Mutations in a nanobody designed against an actinomycete pyridoxamine 5-phosphate oxidase

Target sequence: MALTLQERQEFLAQPHIGALAVAVGSDRAPLNVPIWYQYSPGGELWVTTGAESRKVRALEGAGRFSLMVQTVEPRVRYVTAEGAVLRIEPATEAMLHEMAARYLPADKVEPYLKFAESLGPQVAVFMRPEQWLSADMGAA

Starting nanobody sequence: EVQLVESGGGLVQAGESLRLSCAASGSTSNILKDGWYRQPPGKQREGVAAIGVTGYKEYAESVKGRFAISKANAKNTVYLQMNSLRPEDTAVYYCKVRRGATDYWGQGTQVTVSS

Predicted complex (target, then binder):
């Protein structure tokens, strides 16, 4: 069964691991990689990634991406959101902290942020979901 | 809407240099990538150089080491410095701007390189 808009938005707002998909050219399958993301219902979705990453090159070139999230427990369910890239900006320390805190236990956030400093400059990529796919296939 | 105004084309001798400019106006927030393309006489339009919003630059193999792309963000103007020009660089040069998922094109400026 497809989810309602409210159900899709609420599911996406939870810190699932996202699967990012971005077109990379006519002769290649899309770039498809796991990623952390932030989203509030009705708002923009954003991801952080290295400014010099292959992900950012693809996003600059395609101007669109999709992000799928899923569970297998307690229910078998997925939601995909797709839309245009609205902007790419330097990621602030507050944004990087917020993202880490969303996915990691409190005592692991600061060690992760210190490690992440070694990964070089980070950017935030923003999208507003325009197109949705979803299914709820029942309890596991 | 984005409007693009190209300038800097002209007639030059082989080995000389030109600098093309493309000034963007209108709704210029969310520009993700700027680029230069060219259409040689009787040929298809081809990519020349591009610069992404993060500053990453790409060049066609035929122009690497001779051409340089740059952008003045405060002016929303992208430049193409063309050095060591050759007769095969003769073409109409177009700028292109990617804003979100939409492409905008300039009117083109002629570059002619005589031997």
């Amino acid at each position: 069964m497809a989810l309602t808009l409210q159900e899709r938005q609420e599911f996406l707002a939870q810190p699932h691991i996202g699967a990012l998909a971005v077109a990379v050219g006519s002769d290649r399958a899309p770039l498809n990689v796991p990623i952390w993301y932030q989203y509030s219902p009705g708002g923009e979705l954003w991801v952080t990634t290295g400014a010099e990453s292959r992900k950012v090159r693809a996003l600059e070139g395609a101007g669109r991406f999709s992000l799928m999230v899923q569970t297998v427990e307690p229910r078998v369910r997925y939601v995909t959101a797709e839309g245009a890239v609205l902007r790419i900006e330097p990621a602030t320390e507050a944004m990087l902290h917020e993202m880490a805190a969303r996915y990691l236990p409190a005592d692991k956030v600061e060690p992760y942020l210190k490690f992440a400093e070694s990964l070089g400059p980070q950017v935030a990529v923003f999208m507003r979901p325009e197109q949705w796919l979803s299914a709820d296939m029942g309890a596991a | 809407e984005v409007q693009l105004v190209e300038s800097g084309g002209g007639l030059v001798q082989a080995g000389e240099s030109l600098r093309l400019s493309c000034a963007a106006s209108g709704s210029t927030s969310n520009i993700l990538k700027d680029g230069w393309y060219r259409q040689p006489p009787g040929k298809q339009r081809e990519g020349v150089a591009a610069i992404g919003v993060t500053g990453y630059k790409e060049y066609a193999e035929s122009v690497k080491g001779r051409f340089a792309i740059s952008k003045a963000n405060a002016k929303n103007t992208v430049y193409l410095q063309m050095n060591s020009l050759r007769p095969e660089d003769t073409a109409v040069y177009y700028c292109k701007v990617r804003r979100g998922a939409t492409d905008y094109w300039g009117q083109g400026t002629q570059v002619t390189v005589s031997s």

The site comprised a helical stretch of the target, running from V56 to A62, and a neighbouring strand and loop segment from A84 to I88. All structures were modeled, so every binding effect reported here is a prediction, not a measurement. Residues are numbered sequentially along each chain, without an antibody numbering scheme.

In the starting model, binder N30 in CDR1 hydrogen-bonded to the backbone of target L86, while binder L32 lay against target V85 and I88. In CDR2, V53 and T54 hydrogen-bonded through their backbones to target E60, the T54 side chain bonded to target R57 and E60, and Y56 rested on R57. R98 in CDR3 bonded to the backbone of target G61 and A62. Mutations are all in the binder, and each mutant was built from and compared with the running best, initially the starting design.

N30D was predicted to be neutral for binding relative to the running best. The CDR1 aspartate still rested on target L86 but lacked the asparagine's hydrogen bond to its backbone, suggesting that this bond contributed little. The mutation was not kept.

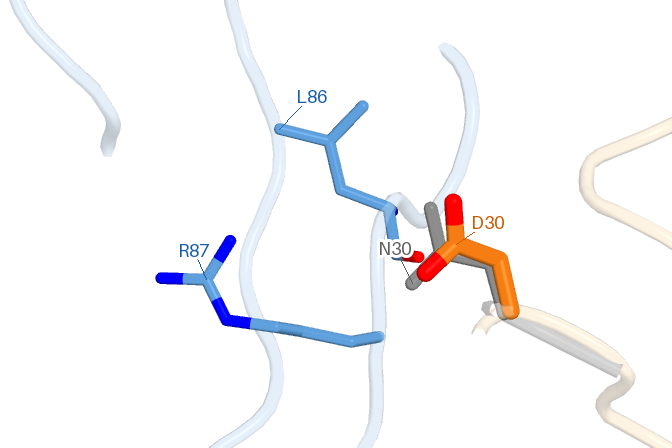
N30D beside target L86 and R87, with the old side chain in gray, the new one in orange and target residues in blue. Each close-up shows one of several predicted models, with close polar atoms joined by dashes; only those that persist from model to model count as bonds in the text.

With L32W+G100D, binding was expected to be much poorer. L32 had sat against the hydrophobic target residues V85 and I88, and G100 in CDR3 had only grazed G63 and V85. The mutant could not be placed reliably on the target and was discarded. A bulky indole or a new carboxylate could each have been responsible.

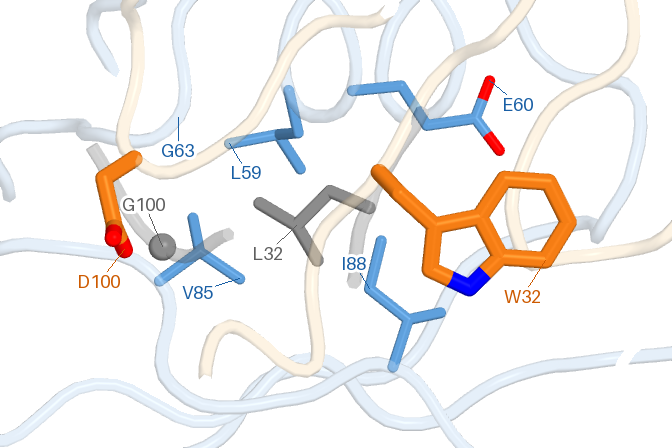
L32W+G100D with target L59, E60, G63, V85 and I88.

G100S improved predicted binding. Where the glycine had scarcely reached the target, the serine hydrogen-bonded to the backbone of V85. A hydroxyl can engage an exposed peptide group while adding little bulk, which plausibly explained the gain in this background. This mutant became the running best.

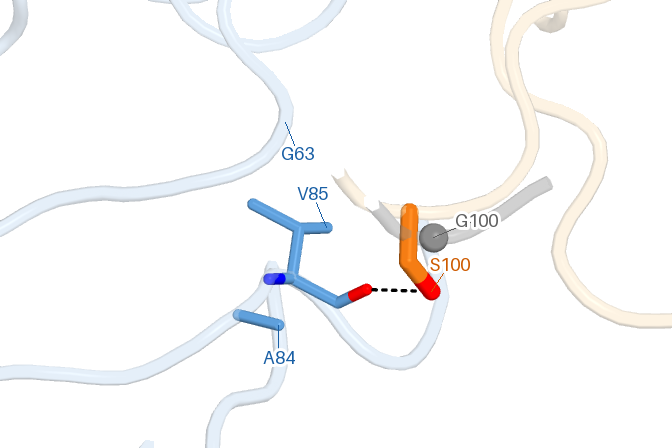
G100S with target G63, A84 and V85.

Set against the running best, N30Y+G52S was computed to bind less well. The tyrosine lay across target L86 and R87 without the hydrogen bond to L86. The CDR2 serine bonded to target E60, which the glycine had only brushed, but the backbone bond from binder V53 to E60 disappeared. The serine may have disturbed an existing arrangement around E60, although the two mutations were not separated. Neither was retained.

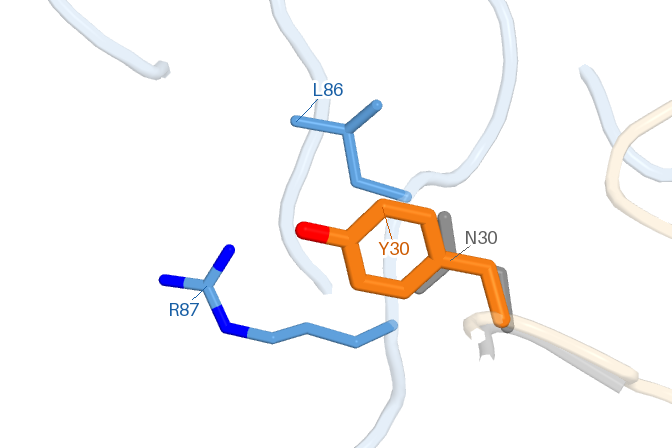
The N30Y mutation with target L86 and R87.

Y56E+R98H was predicted to be strongly detrimental, and no dependable model of the complex emerged. Binder Y56 had rested on target R57, and R98 had lain against and bonded to G61 and A62. Glutamate offered a charge complementary to R57 but removed the ring, while histidine was shorter than arginine and would be mostly uncharged. Either change might have cost the interaction, and the pair was dropped.

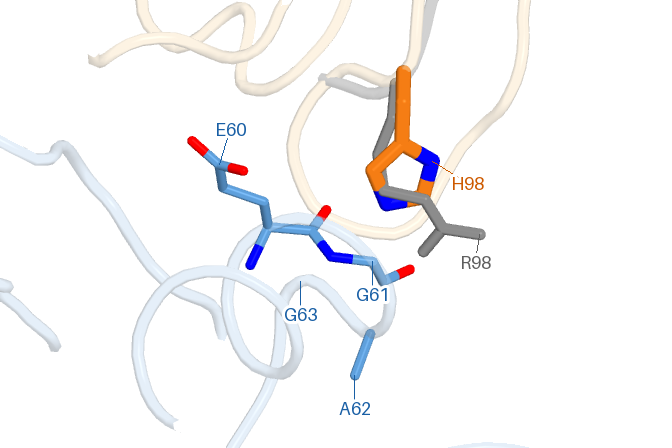
The R98H mutation with target E60, G61, A62 and G63.

For L32Y+R98N, the expected binding was far poorer, and the mutant was set aside. In the running best, L32 fitted among target E60, V85 and I88, and R98 reached the backbone at the end of the target helix. The mutant's position on the target was uncertain, so its contacts could not be read. Tyrosine may have been too large, or asparagine too short.

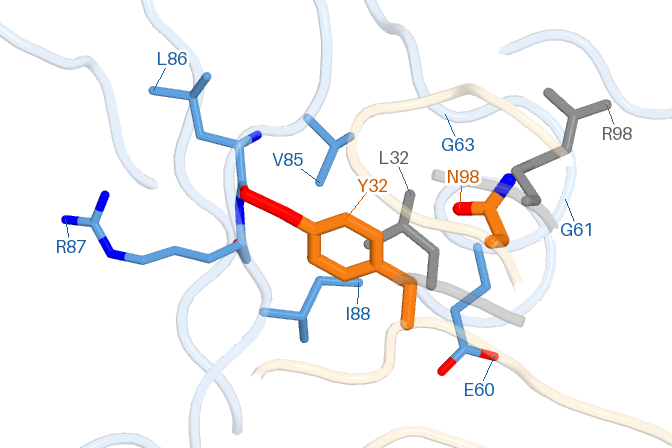
L32Y+R98N with target E60, G61, G63 and V85 through I88.

L32I weakened predicted binding and was not adopted. Isoleucine kept contact with target V85 and I88 but touched R87 in place of E60. Binder N30 also lost its hydrogen bond to L86, and binder R98 its bond to A62. Because the two isomers have similar size and hydrophobicity, shape probably mattered: branching nearer the backbone may have shifted the seating of the nanobody.

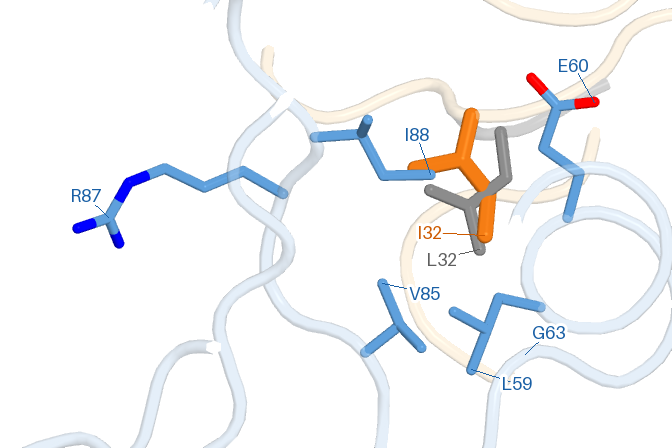
L32I with target E60, V85, R87 and I88.

The L32H mutant was computed to be greatly inferior to the running best and was rejected. The leucine's contacts with target E60, V85 and I88 gave way to a complex that could not be modeled with confidence. As a lone mutation, it suggested that a flat, polar ring was a poor match for this largely hydrophobic patch.

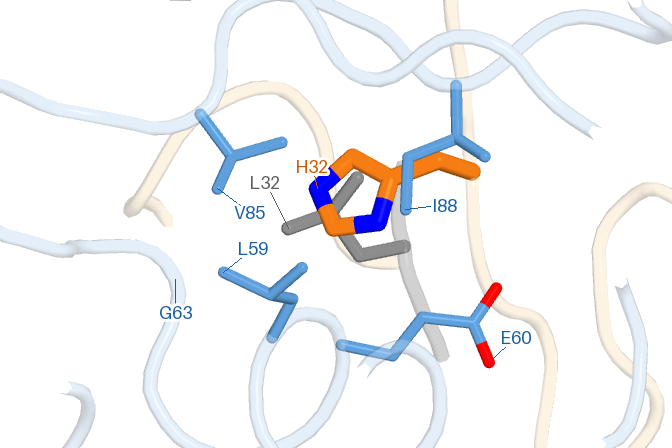
L32H with target L59, E60, V85 and I88.

L32N+S100V was likewise predicted to be highly detrimental, with no trustworthy binding geometry. Asparagine put an amide where leucine had met target V85 and I88, and valine removed the hydroxyl that had bonded to the V85 backbone. The individual costs were unresolved, and neither mutation was carried forward.

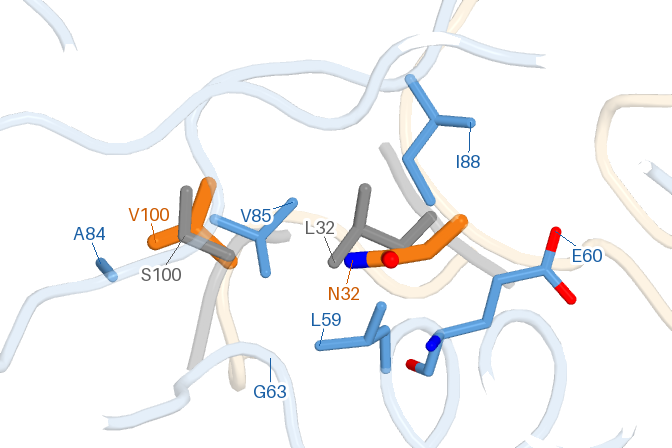
L32N+S100V with target E60, G63, A84, V85 and I88.

With Y56H+R98K, binding was expected to be much better. Histidine rested on target R57 as tyrosine had. Lysine stayed against target G61 and A62 and bonded to the G61 backbone, though the arginine's bond to A62 was absent. A long, positive side chain suits the free carbonyls at a helix's C-terminal end, but arginine had offered that too. The contacts did not explain the size of the gain or assign it to either mutation. Both entered the running best.

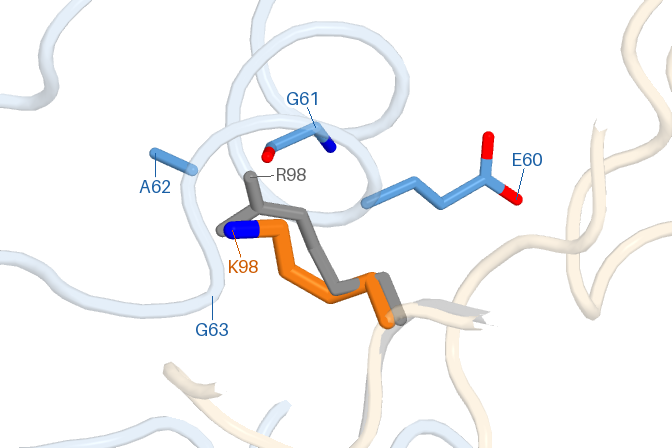
The R98K mutation with target E60, G61, A62 and G63.

N30V+S100M greatly weakened predicted binding. Valine still touched target L86 and methionine lay against A84, but the hydrogen bonds to the L86 and V85 backbones were gone, and binder L32 lost contact with E60. Since N30D had shed the L86 bond without apparent cost, the bulk of methionine was a plausible cause, though it was not isolated. The pair was discarded.

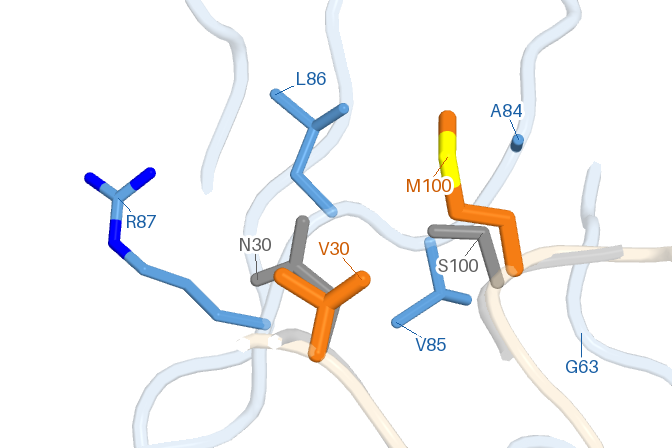
N30V+S100M with target A84, V85, L86 and R87.

Compared with the running best, T54L+A101S was computed to be inferior and was not kept. Leucine settled against target A51, V56, I88 and V123, giving up the threonine's hydrogen bonds to R57 and E60, and the bond from binder V53 to E60 also vanished. At CDR3 position 101, serine skimmed the same target residues as alanine. The loss therefore probably arose at position 54, where hydrophobic contact seemed not to repay the broken polar network.

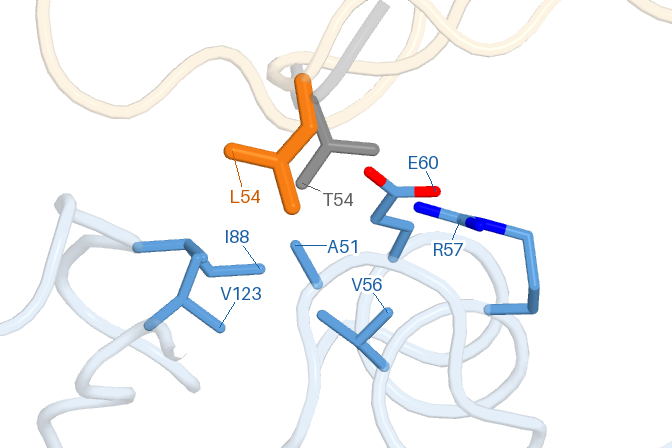
The T54L mutation with target A51, V56, R57, E60, I88 and V123.

S29A+R99K was predicted to be beneficial. Neither CDR1 position 29 nor CDR3 position 99 contacted the target persistently, before or after. Binder N30 moved from target L86 to R87, losing its hydrogen bond, and K98 no longer rested against G61. These changes did not account for the gain, which may have come indirectly through loop conformation. Both mutations joined the running best.

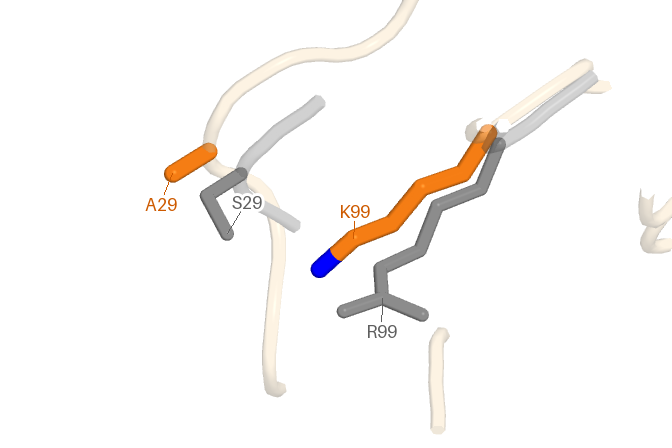
S29A+R99K, with no target residue near enough to be drawn.

For N30D+S100G, expected binding was comparable to that of the running best, which was retained. Aspartate kept the asparagine's contact with target R87 but lay near the similarly charged E89. Glycine gave up the bond to the V85 backbone and only skirted the surface there. The serine's hydrogen bond thus appeared dispensable in this background, unless the two mutations offset each other.

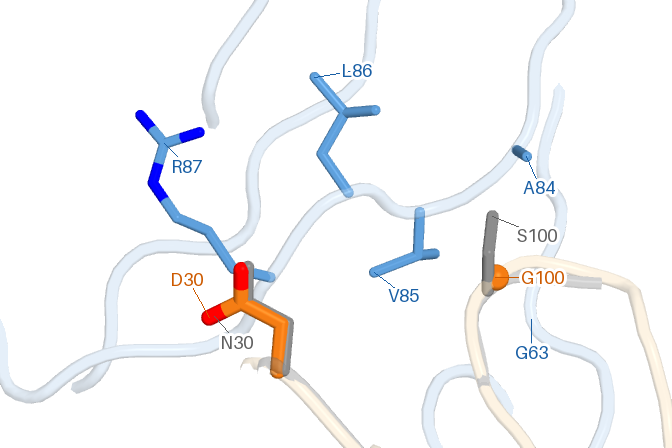
N30D+S100G with target G63, A84, V85, L86 and R87.

N30D alone had no clear effect on predicted binding and was not adopted. Aspartate again touched target R87 close to E89, and binder L32 gained contact with R87. Attraction to the arginine may have balanced repulsion from the glutamate. The result also suggested that S100G had been roughly neutral in the preceding mutant.

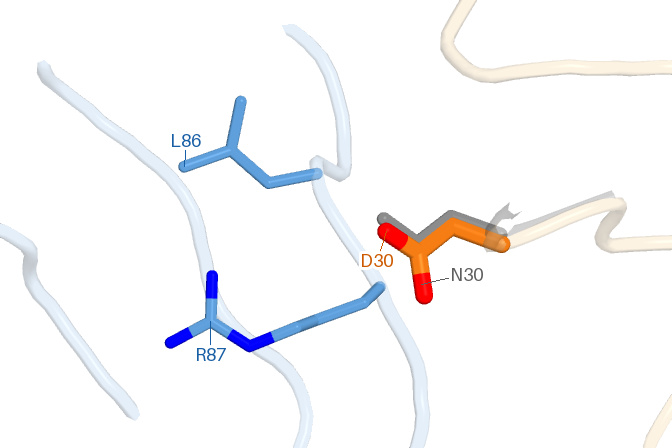
N30D with target L86 and R87.

The T54W mutant was computed to bind far less well than the running best. Tryptophan reached target A51, P90, P121 and V123, and binder K98 regained contact with G61, but the threonine's hydrogen bonds to R57 and E60 were lost. As with leucine, added nonpolar contact apparently failed to replace the polar anchor, and here no second mutation clouded the result. Threonine was retained.

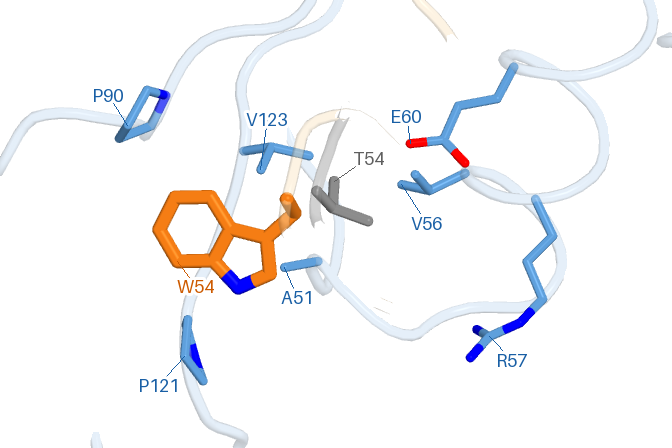
T54W with target A51, R57, E60, P90, P121 and V123.

V53D+A101S was predicted to be strongly detrimental and gave no reliable arrangement of the two proteins. V53 had lain against target E60 and I88 while its backbone bonded to E60, whereas A101 had been peripheral. A carboxylate between a glutamate and a hydrophobic side chain was the likelier cause, although A101S was never tested alone. Both were dropped.

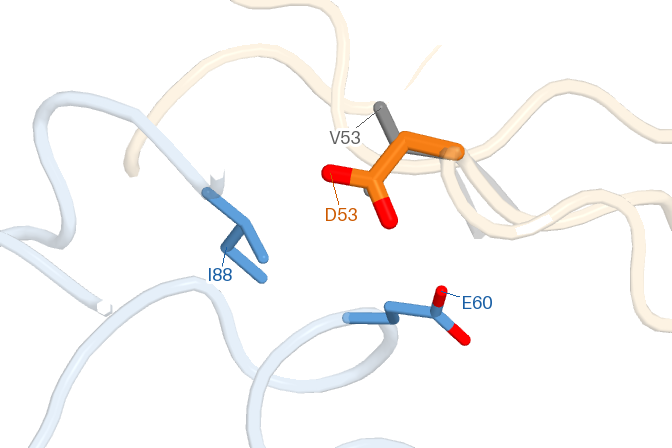
The V53D mutation, laid onto the earlier design's pose, with target E60 and I88.

With T54W+S100Y, binding was expected to be much poorer, and the mutant was rejected. Large aromatic rings replaced the small residues that had bonded to target R57, E60 and V85, and the binding orientation could not be established. T54W had been very unfavorable by itself, so the share due to tyrosine was unknown.

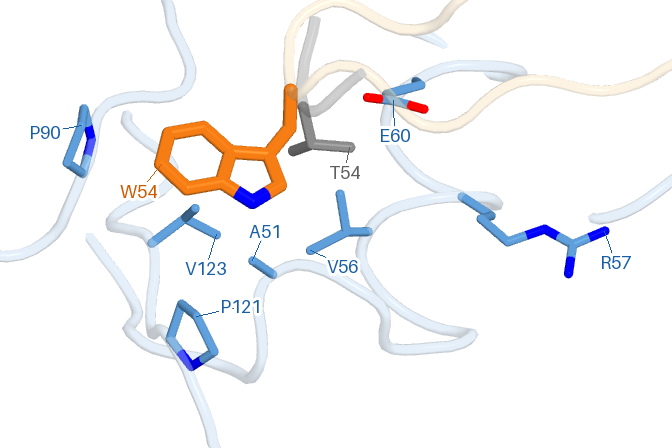
The T54W mutation with target A51, V56, R57, E60, P121 and V123.

The best design overall carried S29A+Y56H+R98K+R99K+G100S and was predicted to bind far better than the starting nanobody. In its confidently modeled interface, binder K33 also lay against target E60, and K98 bonded to the backbone of both G61 and A62.

Final nanobody sequence: EVQLVESGGGLVQAGESLRLSCAASGSTANILKDGWYRQPPGKQREGVAAIGVTGHKEYAESVKGRFAISKANAKNTVYLQMNSLRPEDTAVYYCKVKKSATDYWGQGTQVTVSS

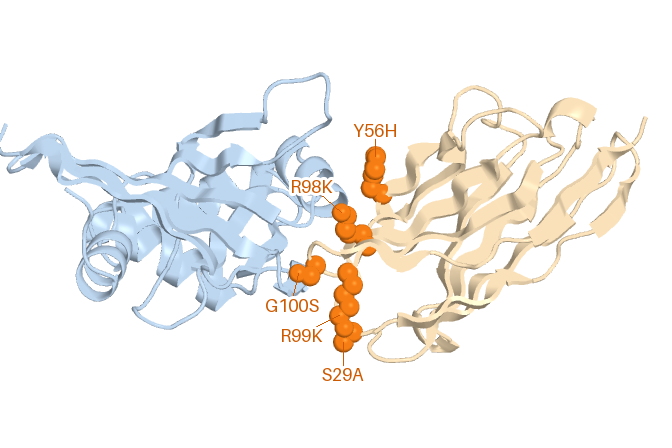
The final complex, with the target in pale blue, the binder in pale orange and side chains that differ from the start as orange spheres.

The predictions favored a binder that combined hydrophobic contact at target V85 and I88 with hydrogen bonds along the helix from R57 to A62. Leucine was preferred at binder position 32, where even isoleucine fared worse and histidine much worse. In CDR2, they favored valine at position 53 and threonine at 54, preserving the bonds to target R57 and E60. Histidine at 56, against R57, and lysine at 98, at the helix end, were favored as a pair, as were the indirectly acting A29 and K99. Position 100 was best kept small, with serine helping in one background and appearing interchangeable with glycine in another, while position 30 accepted asparagine or aspartate.

The predictions argued against aromatic or polar residues at binder position 32 and large hydrophobic residues at 54. On the weaker evidence of double mutants, they also disfavored an acid at 53, shorter side chains at 98 and bulk at 100.